# A minibinder against a bacterial SpoU-type methyltransferase

The starting design is a 90-residue minibinder that lays its second and third helices and its C-terminal loop against a bacterial tRNA/rRNA methyltransferase SpoU type domain-containing protein. All structures and effects on binding described here are computed, and however reasonable they look, none has been measured.

Target sequence: MRRVELLFDAIRSPYDIAHIIQIARSIDAIVYTSGKGALPFDLPKVRSKVRSWNMKSDFSEIHYDTFEEAVDDLHAKGKYLLGTSGDAKRDFFKVNLPESRDVVMVFGTEATGLTKYKQALLDGMVKLPMDERKVDFLTLPIVTSAVAYELYRQFNYLD

Starting design: SEDEDEEQEELVRSLESELSFLRDALDNGNLENIEEIKRDFWRLARIVLRYVDSEKISQENIDIVDSLIEKTMDSFDDAGVDPIPRRRYE

In silico complex, binder last:
């Protein structure tokens, strides 16, 4: 089974982390984090929230101290790094993913998203289409679940 | 401090100058060295990231240099050139 891979830069919300654990466990995704200020997934608030859903709270992310280190290591391993941003020009549902490379979806913070100097280091940028007349943004757990499950569908349920 | 402020100002001026050079080449269709242009763009973005990670740059200057990078990304777009360098981290 081809696994979904997700990189979260500078994640600092225990509630977002708890939901990401739920998403990642549901599809057996690999989770990377980057940045010295990123919160570890093994926090009391995170464990308490995940356990309130009757799920095991043990989950291991792969942490990089900096975004640069994450990009460098994942590229050295042959991964295709595809970032998400509401102002990206390419529609995630229409992008052609590389067939022979693992894809890592890259997420920034809710406060700033992925800044342009970080986007410049990735292999591409995509957006989730939405009705911009009604909403300005989607929260990180919502974006993550939509992206992760679409990849999961493509990897496991398409010919 | 005044020394840190001077360093940041020199960084911003240097980045503007180098990014403007790349934009001029892209805007004028001078693409004979396009892979070098892509590598320089990528290098400049890494320099910004390193200053941010080391906390050697104010938020105001981060916003300025991020805007300069965005303008350069627009120039790549207008030229029909993908800014991603062909050679990767090997």
């Amino acid at each position: 089974m081809r696994r979904v891979e997700l990189l979260f830069d500078a994640i600092r919300s225990p509630y977002d982390i708890a939901h990401i654990i739920q998403i990642a466990r549901s599809i057996d995704a690999i989770v990377y984090t980057s940045g010295k200020g990123a919160l570890p997934f093994d926090l009391p608030k995170v464990r308490s929230k995940v356990r309130s859903w009757n799920m095991k709270s043990d989950f291991s992310e792969i942490h990089y101290d900096t975004f640069e280190e994450a990009v460098d290591d994942l590229h050295a391993k042959g991964k295709y790094l595809l970032g998400t941003s509401g102002d990206a020009k390419r529609d995630f549902f229409k992008v052609n993913l590389p067939e022979s490379r693992d894809v890592v979806m890259v997420f920034g913070t809710e406060a700033t998203g992925l800044t342009k100097y970080k986007q410049a280091l990735l292999d591409g940028m995509v957006k989730l289409p939405m009705d911009e007349r009604k909403v300005d943004f989607l929260t990180l757990p919502i974006v993550t679940s939509a992206v992760a499950y679409e990849l999961y569908r493509q990897f496991n349920y398409l010919d | 401090s005044e020394d840190e402020d001077e360093e940041q100002e020199e960084l911003v001026r240097s980045l503007e100058s180098e990014l403007s050079f790349l934009r001029d080449a892209l805007d004028n269709g001078n693409l004979e060295n396009i892979e070098e242009i892509k590598r320089d763009f990528w290098r400049l973005a890494r320099i910004v990231l390193r200053y941010v990670d080391s906390e050697k740059i104010s938020q105001e200057n981060i916003d300025i240099v991020d805007s300069l990078i965005e303008k350069t990304m627009d120039s790549f777009d207008d030229a029909g050139v993908d800014p991603i360098p062909r050679r990767r981290y090997e």

Binder helix 2 covers target Y117, A120 and L121 with nonpolar side chains and offers arginines to target E68 and D72. Helix 3 runs past target T115, K116 and Y117 and reaches K89, while the loop lies by target H75 and D123. Each round edits the incumbent, the best design so far, and is judged against it. Edited positions are always the binder's.

## Helices 2 and 3

Round 1 pairs R50Q with M73Y. R50 forms a salt bridge with target E68, and M73 rests on target K116. The variant ranks far worse and has no reliable placement on the target. Losing the charge pair or crowding the lysine with a rigid ring could each be responsible.

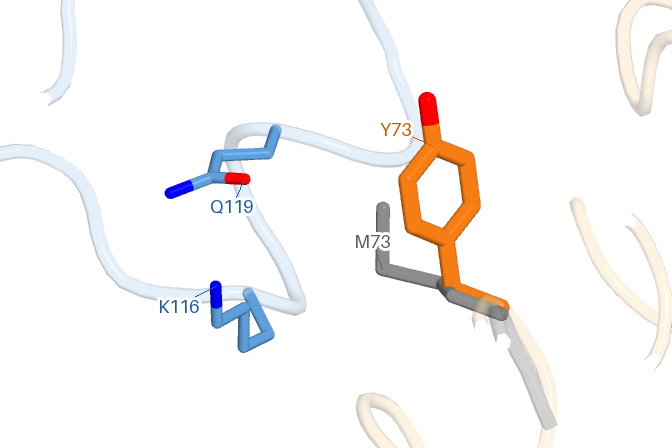
M73Y overlaid on the incumbent's pose near target K116 and Q119, with the old side chain gray, the new one orange and target residues blue. The close-ups each come from a single predicted structure, whose polar contacts are dashed; a bond that most other predictions lack is treated as absent in the text.

Round 2 makes I69L and M73I, where I69 lies against target K116 and Y117 and M73 against K116. Together they are predicted to weaken binding sharply, leaving the binding mode uncertain. Both positions stay hydrophobic, so shape may matter at one or both.

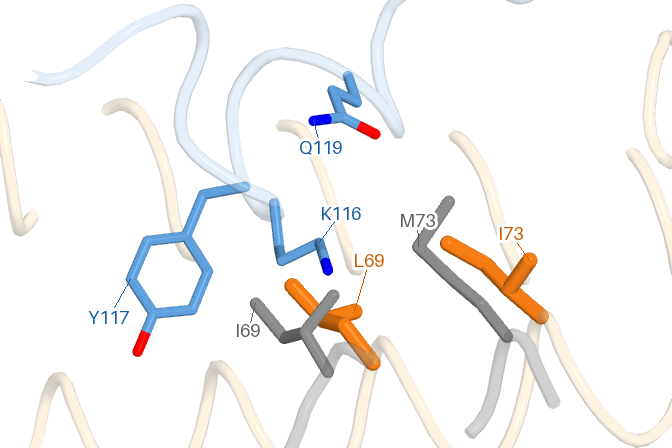
I69L and M73I beside target K116, Y117 and Q119.

In round 3 the only edit is D66T. D66 nestles against target T115, K116 and Y117 and hydrogen-bonds to the backbone of the latter two. The design ranks far worse, with no dependable docking. Target K116 and Y117 begin a helix, where exposed backbone NH groups suit a carboxylate, and neutral, branched threonine probably cannot cap them as aspartate does.

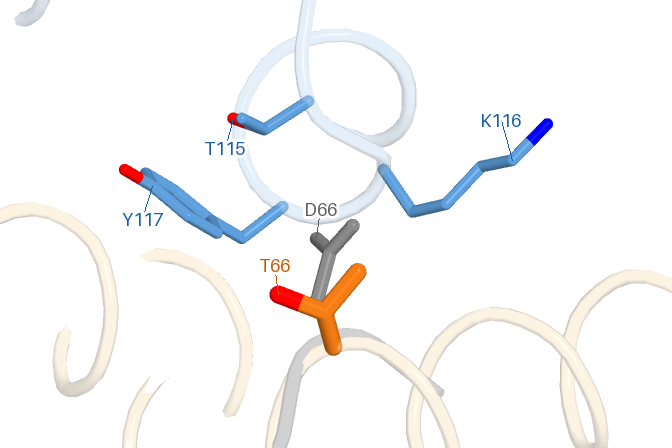
D66T superimposed on the incumbent's pose, with target T115, K116 and Y117.

## The C-terminal loop and the K89 edge

Round 4 brings I84M and R88P to the loop. I84 touches target D123, and R88 only grazes target H75. The pair is predicted to strengthen binding, and both edits enter the incumbent. M84 now spreads over target L121, L122 and D123, while P88 makes no lasting contact. Methionine's longer reach may bury more surface and proline may stiffen the loop, but their shares cannot be separated.

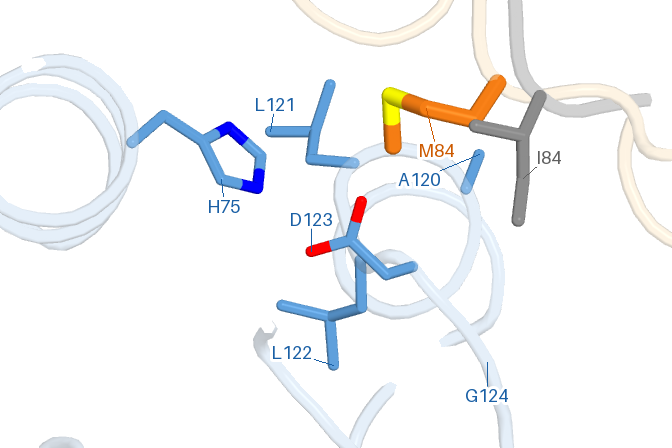
I84M next to target H75 and the stretch from A120 to G124.

Round 5 tries D74Q in helix 3, replacing an aspartate that forms a salt bridge with target K89. It ranks worse. Q74 still hydrogen-bonds to the lysine, so the missing charge attraction is the likely cost.

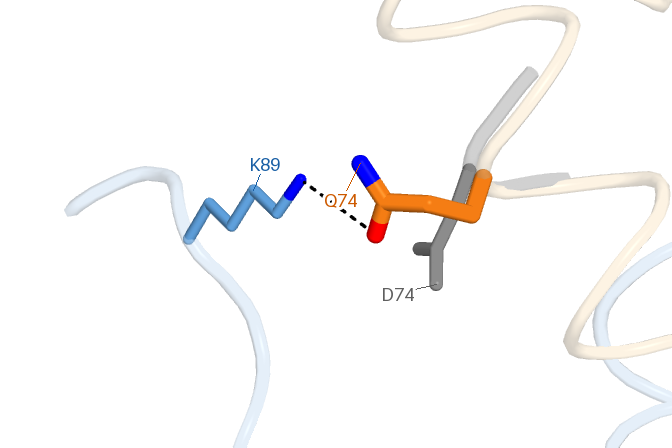
D74Q facing target K89.

## Contacts around target K116, E68 and D123

Round 6 combines D66E with R87N. D66 holds the target backbone at K116 and Y117; R87 leans on target H75 and pairs with D123, though it also sits near the like charge of target R101. Predicted binding is much weaker, and no convincing complex emerges. Glutamate may be too long for the backbone site, although the lost loop salt bridge could also contribute.

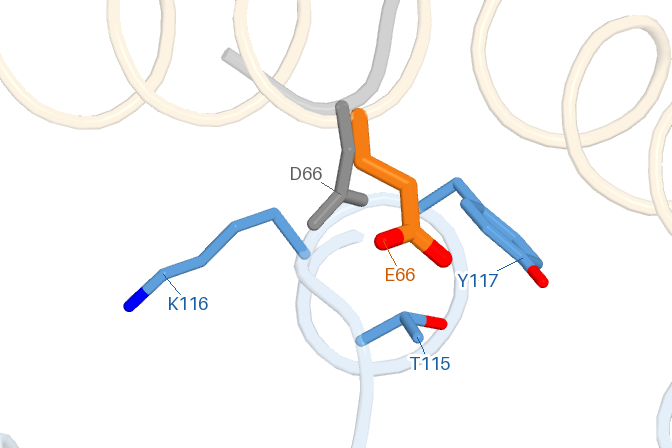
D66E placed on the incumbent's pose by target T115, K116 and Y117.

I69E and E70Q make up round 7. I69 covers target K116 and Y117, and E70 forms a salt bridge with K116. This variant ranks far worse, its position on the target unresolved. It puts a charge on a nonpolar contact while removing one from an ion pair, and either could be costly.

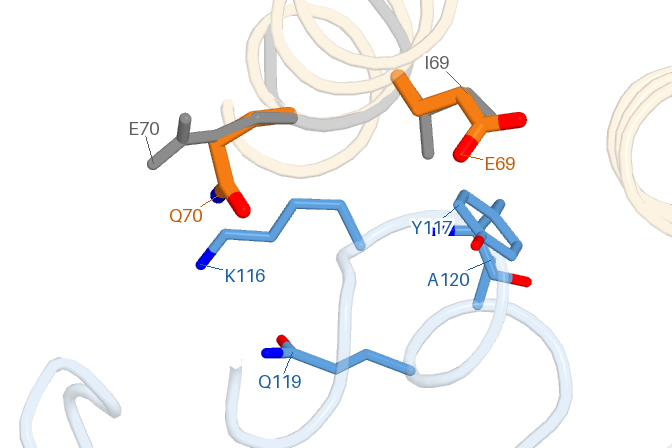
I69E and E70Q overlaid on the incumbent's pose, with target K116, Y117, Q119 and A120.

Round 8 tests R46M with E70D. R46 bridges to target E68 and D72 and lies against L121, while E70 pairs with target K116. The edits are predicted to weaken binding greatly, and the model settles on no trustworthy arrangement. Methionine cannot pair with the acidic patch, and the shorter aspartate may fall short of the lysine.

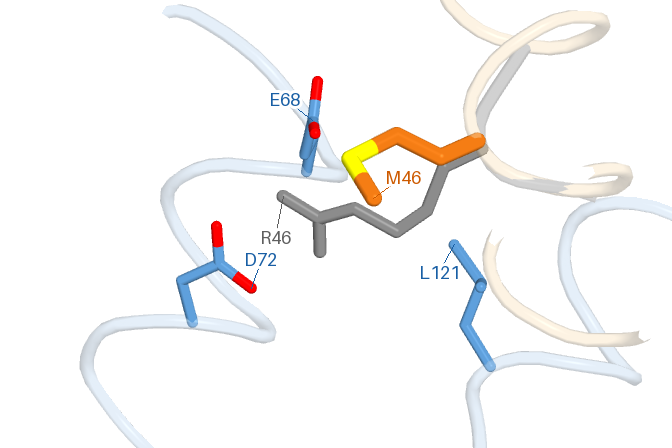
R46M set on the incumbent's pose near target E68, D72 and L121.

Round 9 changes the loop with M84D and Y89D. M84 lies along target L121 to D123, and Y89 against target H75. The result ranks far worse and cannot be placed with confidence. Small acids probably forfeit the packing of these larger side chains, and D84 might also repel target D123.

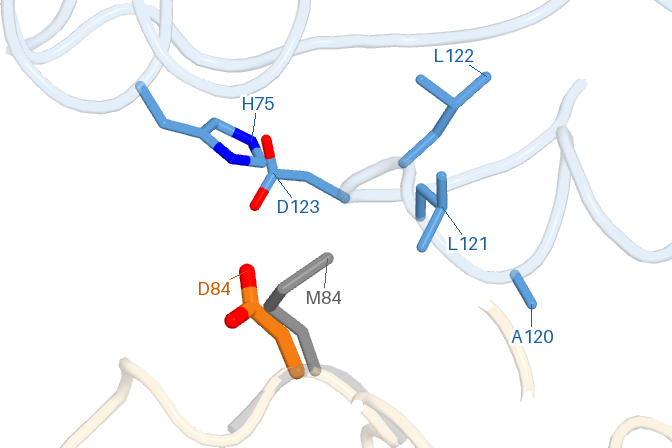
M84D superimposed on the incumbent's pose, with target H75 and A120 to D123.

Round 10 introduces D66M and I69P at two residues that contact target K116 and Y117, D66 through backbone hydrogen bonds. Predicted binding falls steeply, with no clear docking. Methionine is a poor hydrogen-bond acceptor, and proline is likely to distort helix 3.

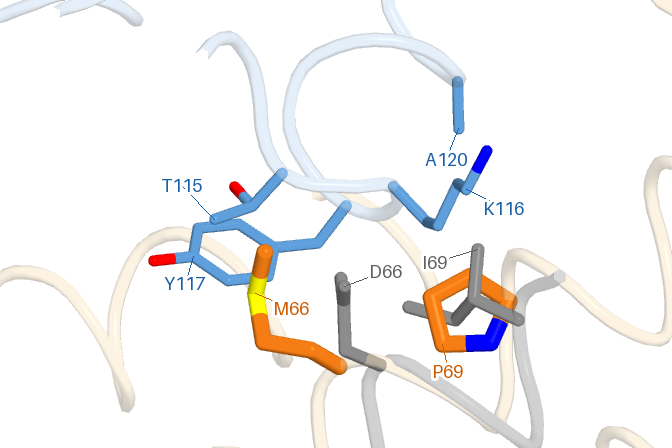
D66M and I69P laid over the incumbent's pose beside target T115, K116, Y117 and A120.

Round 11 joins D66E and E70Q, altering the partners of target K116's backbone and side chain, respectively. It ranks far worse, again without a credible binding mode. Both edits have appeared in other heavily penalized pairs, but neither has been tested alone, so the cause stays ambiguous.

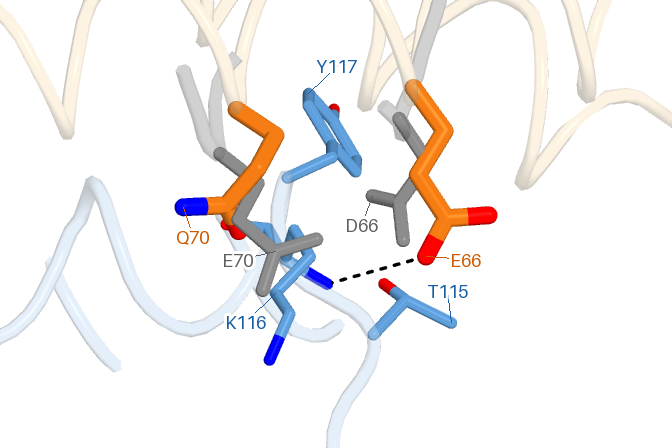
D66E and E70Q with target T115, K116 and Y117.

## The surface around target L121 and Y117

Round 12 makes W42Y in helix 2, where the tryptophan sits on target L121. The design ranks better and becomes the incumbent. Y42 keeps the L121 contact, and the loop rearranges: P88 now meets target H75, while R87 leaves target H75 and D123 and also escapes the repulsion of R101. The smaller ring may let the loop settle more comfortably, though the contacts at position 42 do not themselves explain the gain.

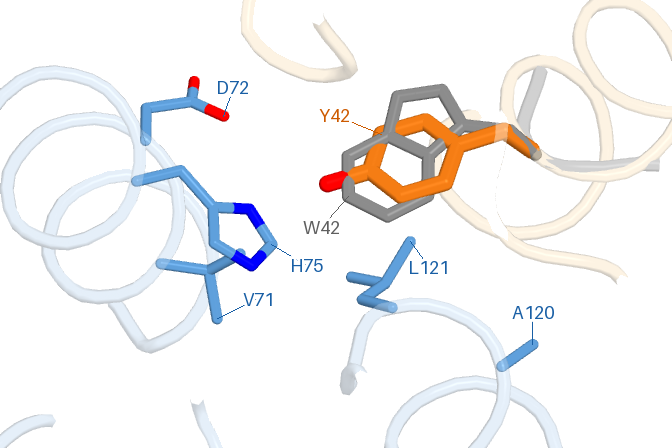
W42Y among target V71, D72, H75, A120 and L121.

Round 13 applies E70K and M84I. E70 pairs with target K116, and M84 by now touches target H75 as well as L121 to D123. The combination is predicted to weaken binding substantially, and the binder shifts on the target. K70 stays against K116 without a salt bridge, and I84 reaches only target D123. P88 loses target H75, and Y89 loses a contact with target A76. Charge repulsion and reduced loop packing are both plausible causes.

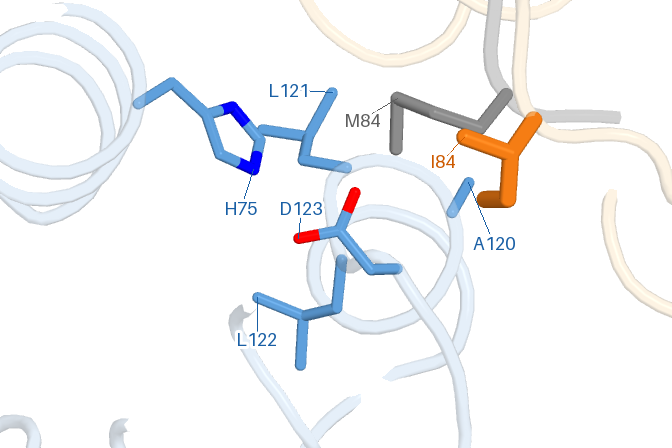
M84I near target H75 and A120 to D123.

In round 14, Y42M replaces the ring resting on target L121. It ranks worse. M42 still touches L121, but P88 comes away from target H75. Since tyrosine outranks both tryptophan and methionine, a medium-sized ring may best support the neighboring loop.

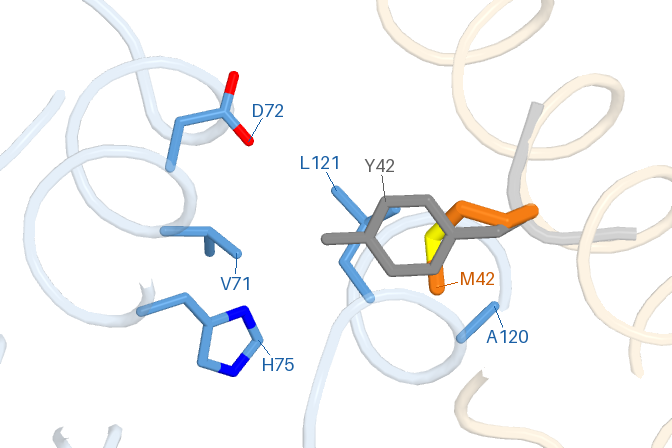
Y42M with target V71, D72, H75, A120 and L121.

Round 15 is L49V, at a helix 2 leucine that fits among target F67, E68, Y117 and K118. The edit is predicted to weaken binding. V49 retains only Y117, which suggests that valine is too short to fill this hollow.

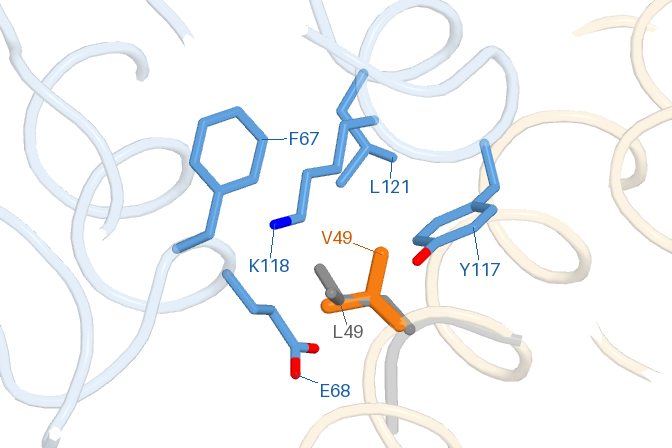
L49V surrounded by target F67, E68, Y117, K118 and L121.

## The backbone site at target K116 and Y117

Round 16 makes D66S and M84G. D66 hydrogen-bonds to the target backbone here, and M84 spans target H75 and L121 to D123. The variant ranks far worse. S66 merely brushes target K116 and Y117, and G84 scarcely reaches target L122. M73 also lifts off target K116, and Y89 off target A76. Trimming both side chains appears to loosen helix 3 and the loop together.

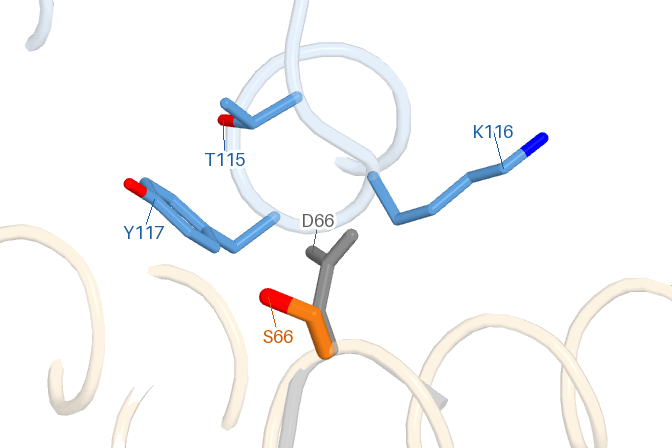
D66S at target T115, K116 and Y117.

Round 17 tests D66R alone, replacing the carboxylate that sits against target T115, K116 and Y117. A large drop in binding is predicted, and the complex has no well-defined geometry. Long, positive arginine is poorly suited to backbone NH groups beside a lysine. Every replacement tried here is consistent with a need for a short, negatively charged acceptor.

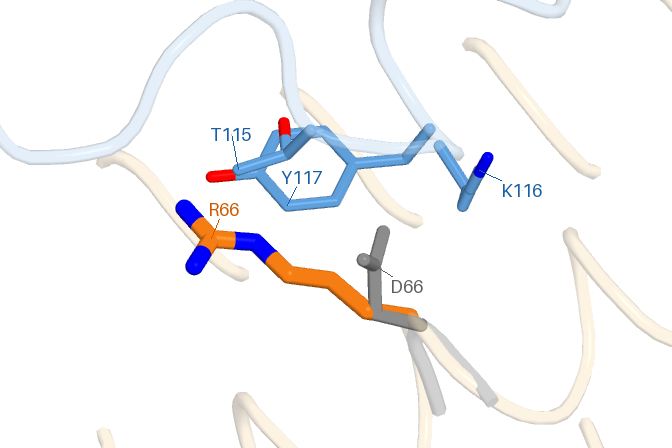
D66R overlaid on the incumbent's pose, with target T115, K116 and Y117.

## What the target favors

The best design is the incumbent from round 12, carrying W42Y, I84M and R88P. It ranks far better than the start, and its interface is modelled with confidence.

Final design: SEDEDEEQEELVRSLESELSFLRDALDNGNLENIEEIKRDFYRLARIVLRYVDSEKISQENIDIVDSLIEKTMDSFDDAGVDPMPRRPYE

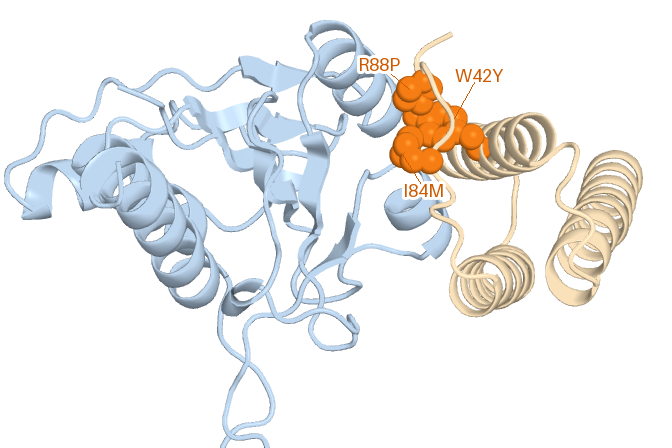
The whole final complex, with the target pale blue, the binder pale orange and side chains that differ from the start as orange spheres.

The predictions favor aspartate at binder position 66, capping the target backbone at K116 and Y117. Threonine and arginine each rank far worse alone, as do pairs containing glutamate, methionine or serine there. On helix 2, they favor a full-length leucine at 49 by target F67 and Y117, and tyrosine over tryptophan or methionine at 42 on target L121. An acid at 74 is preferred to an amide opposite target K89.

The remaining preferences rest on paired edits and are less certain. The better-ranked designs keep binder R46 and R50 at the acidic patch of target E68 and D72, with I69, E70 and M73 around target K116. In the loop, they use M84 along target L121 to D123, and P88 and Y89 at target H75. The predictions argue against removing or reversing the complementary charges, shrinking the nonpolar contacts or making them acidic, and putting proline within helix 3.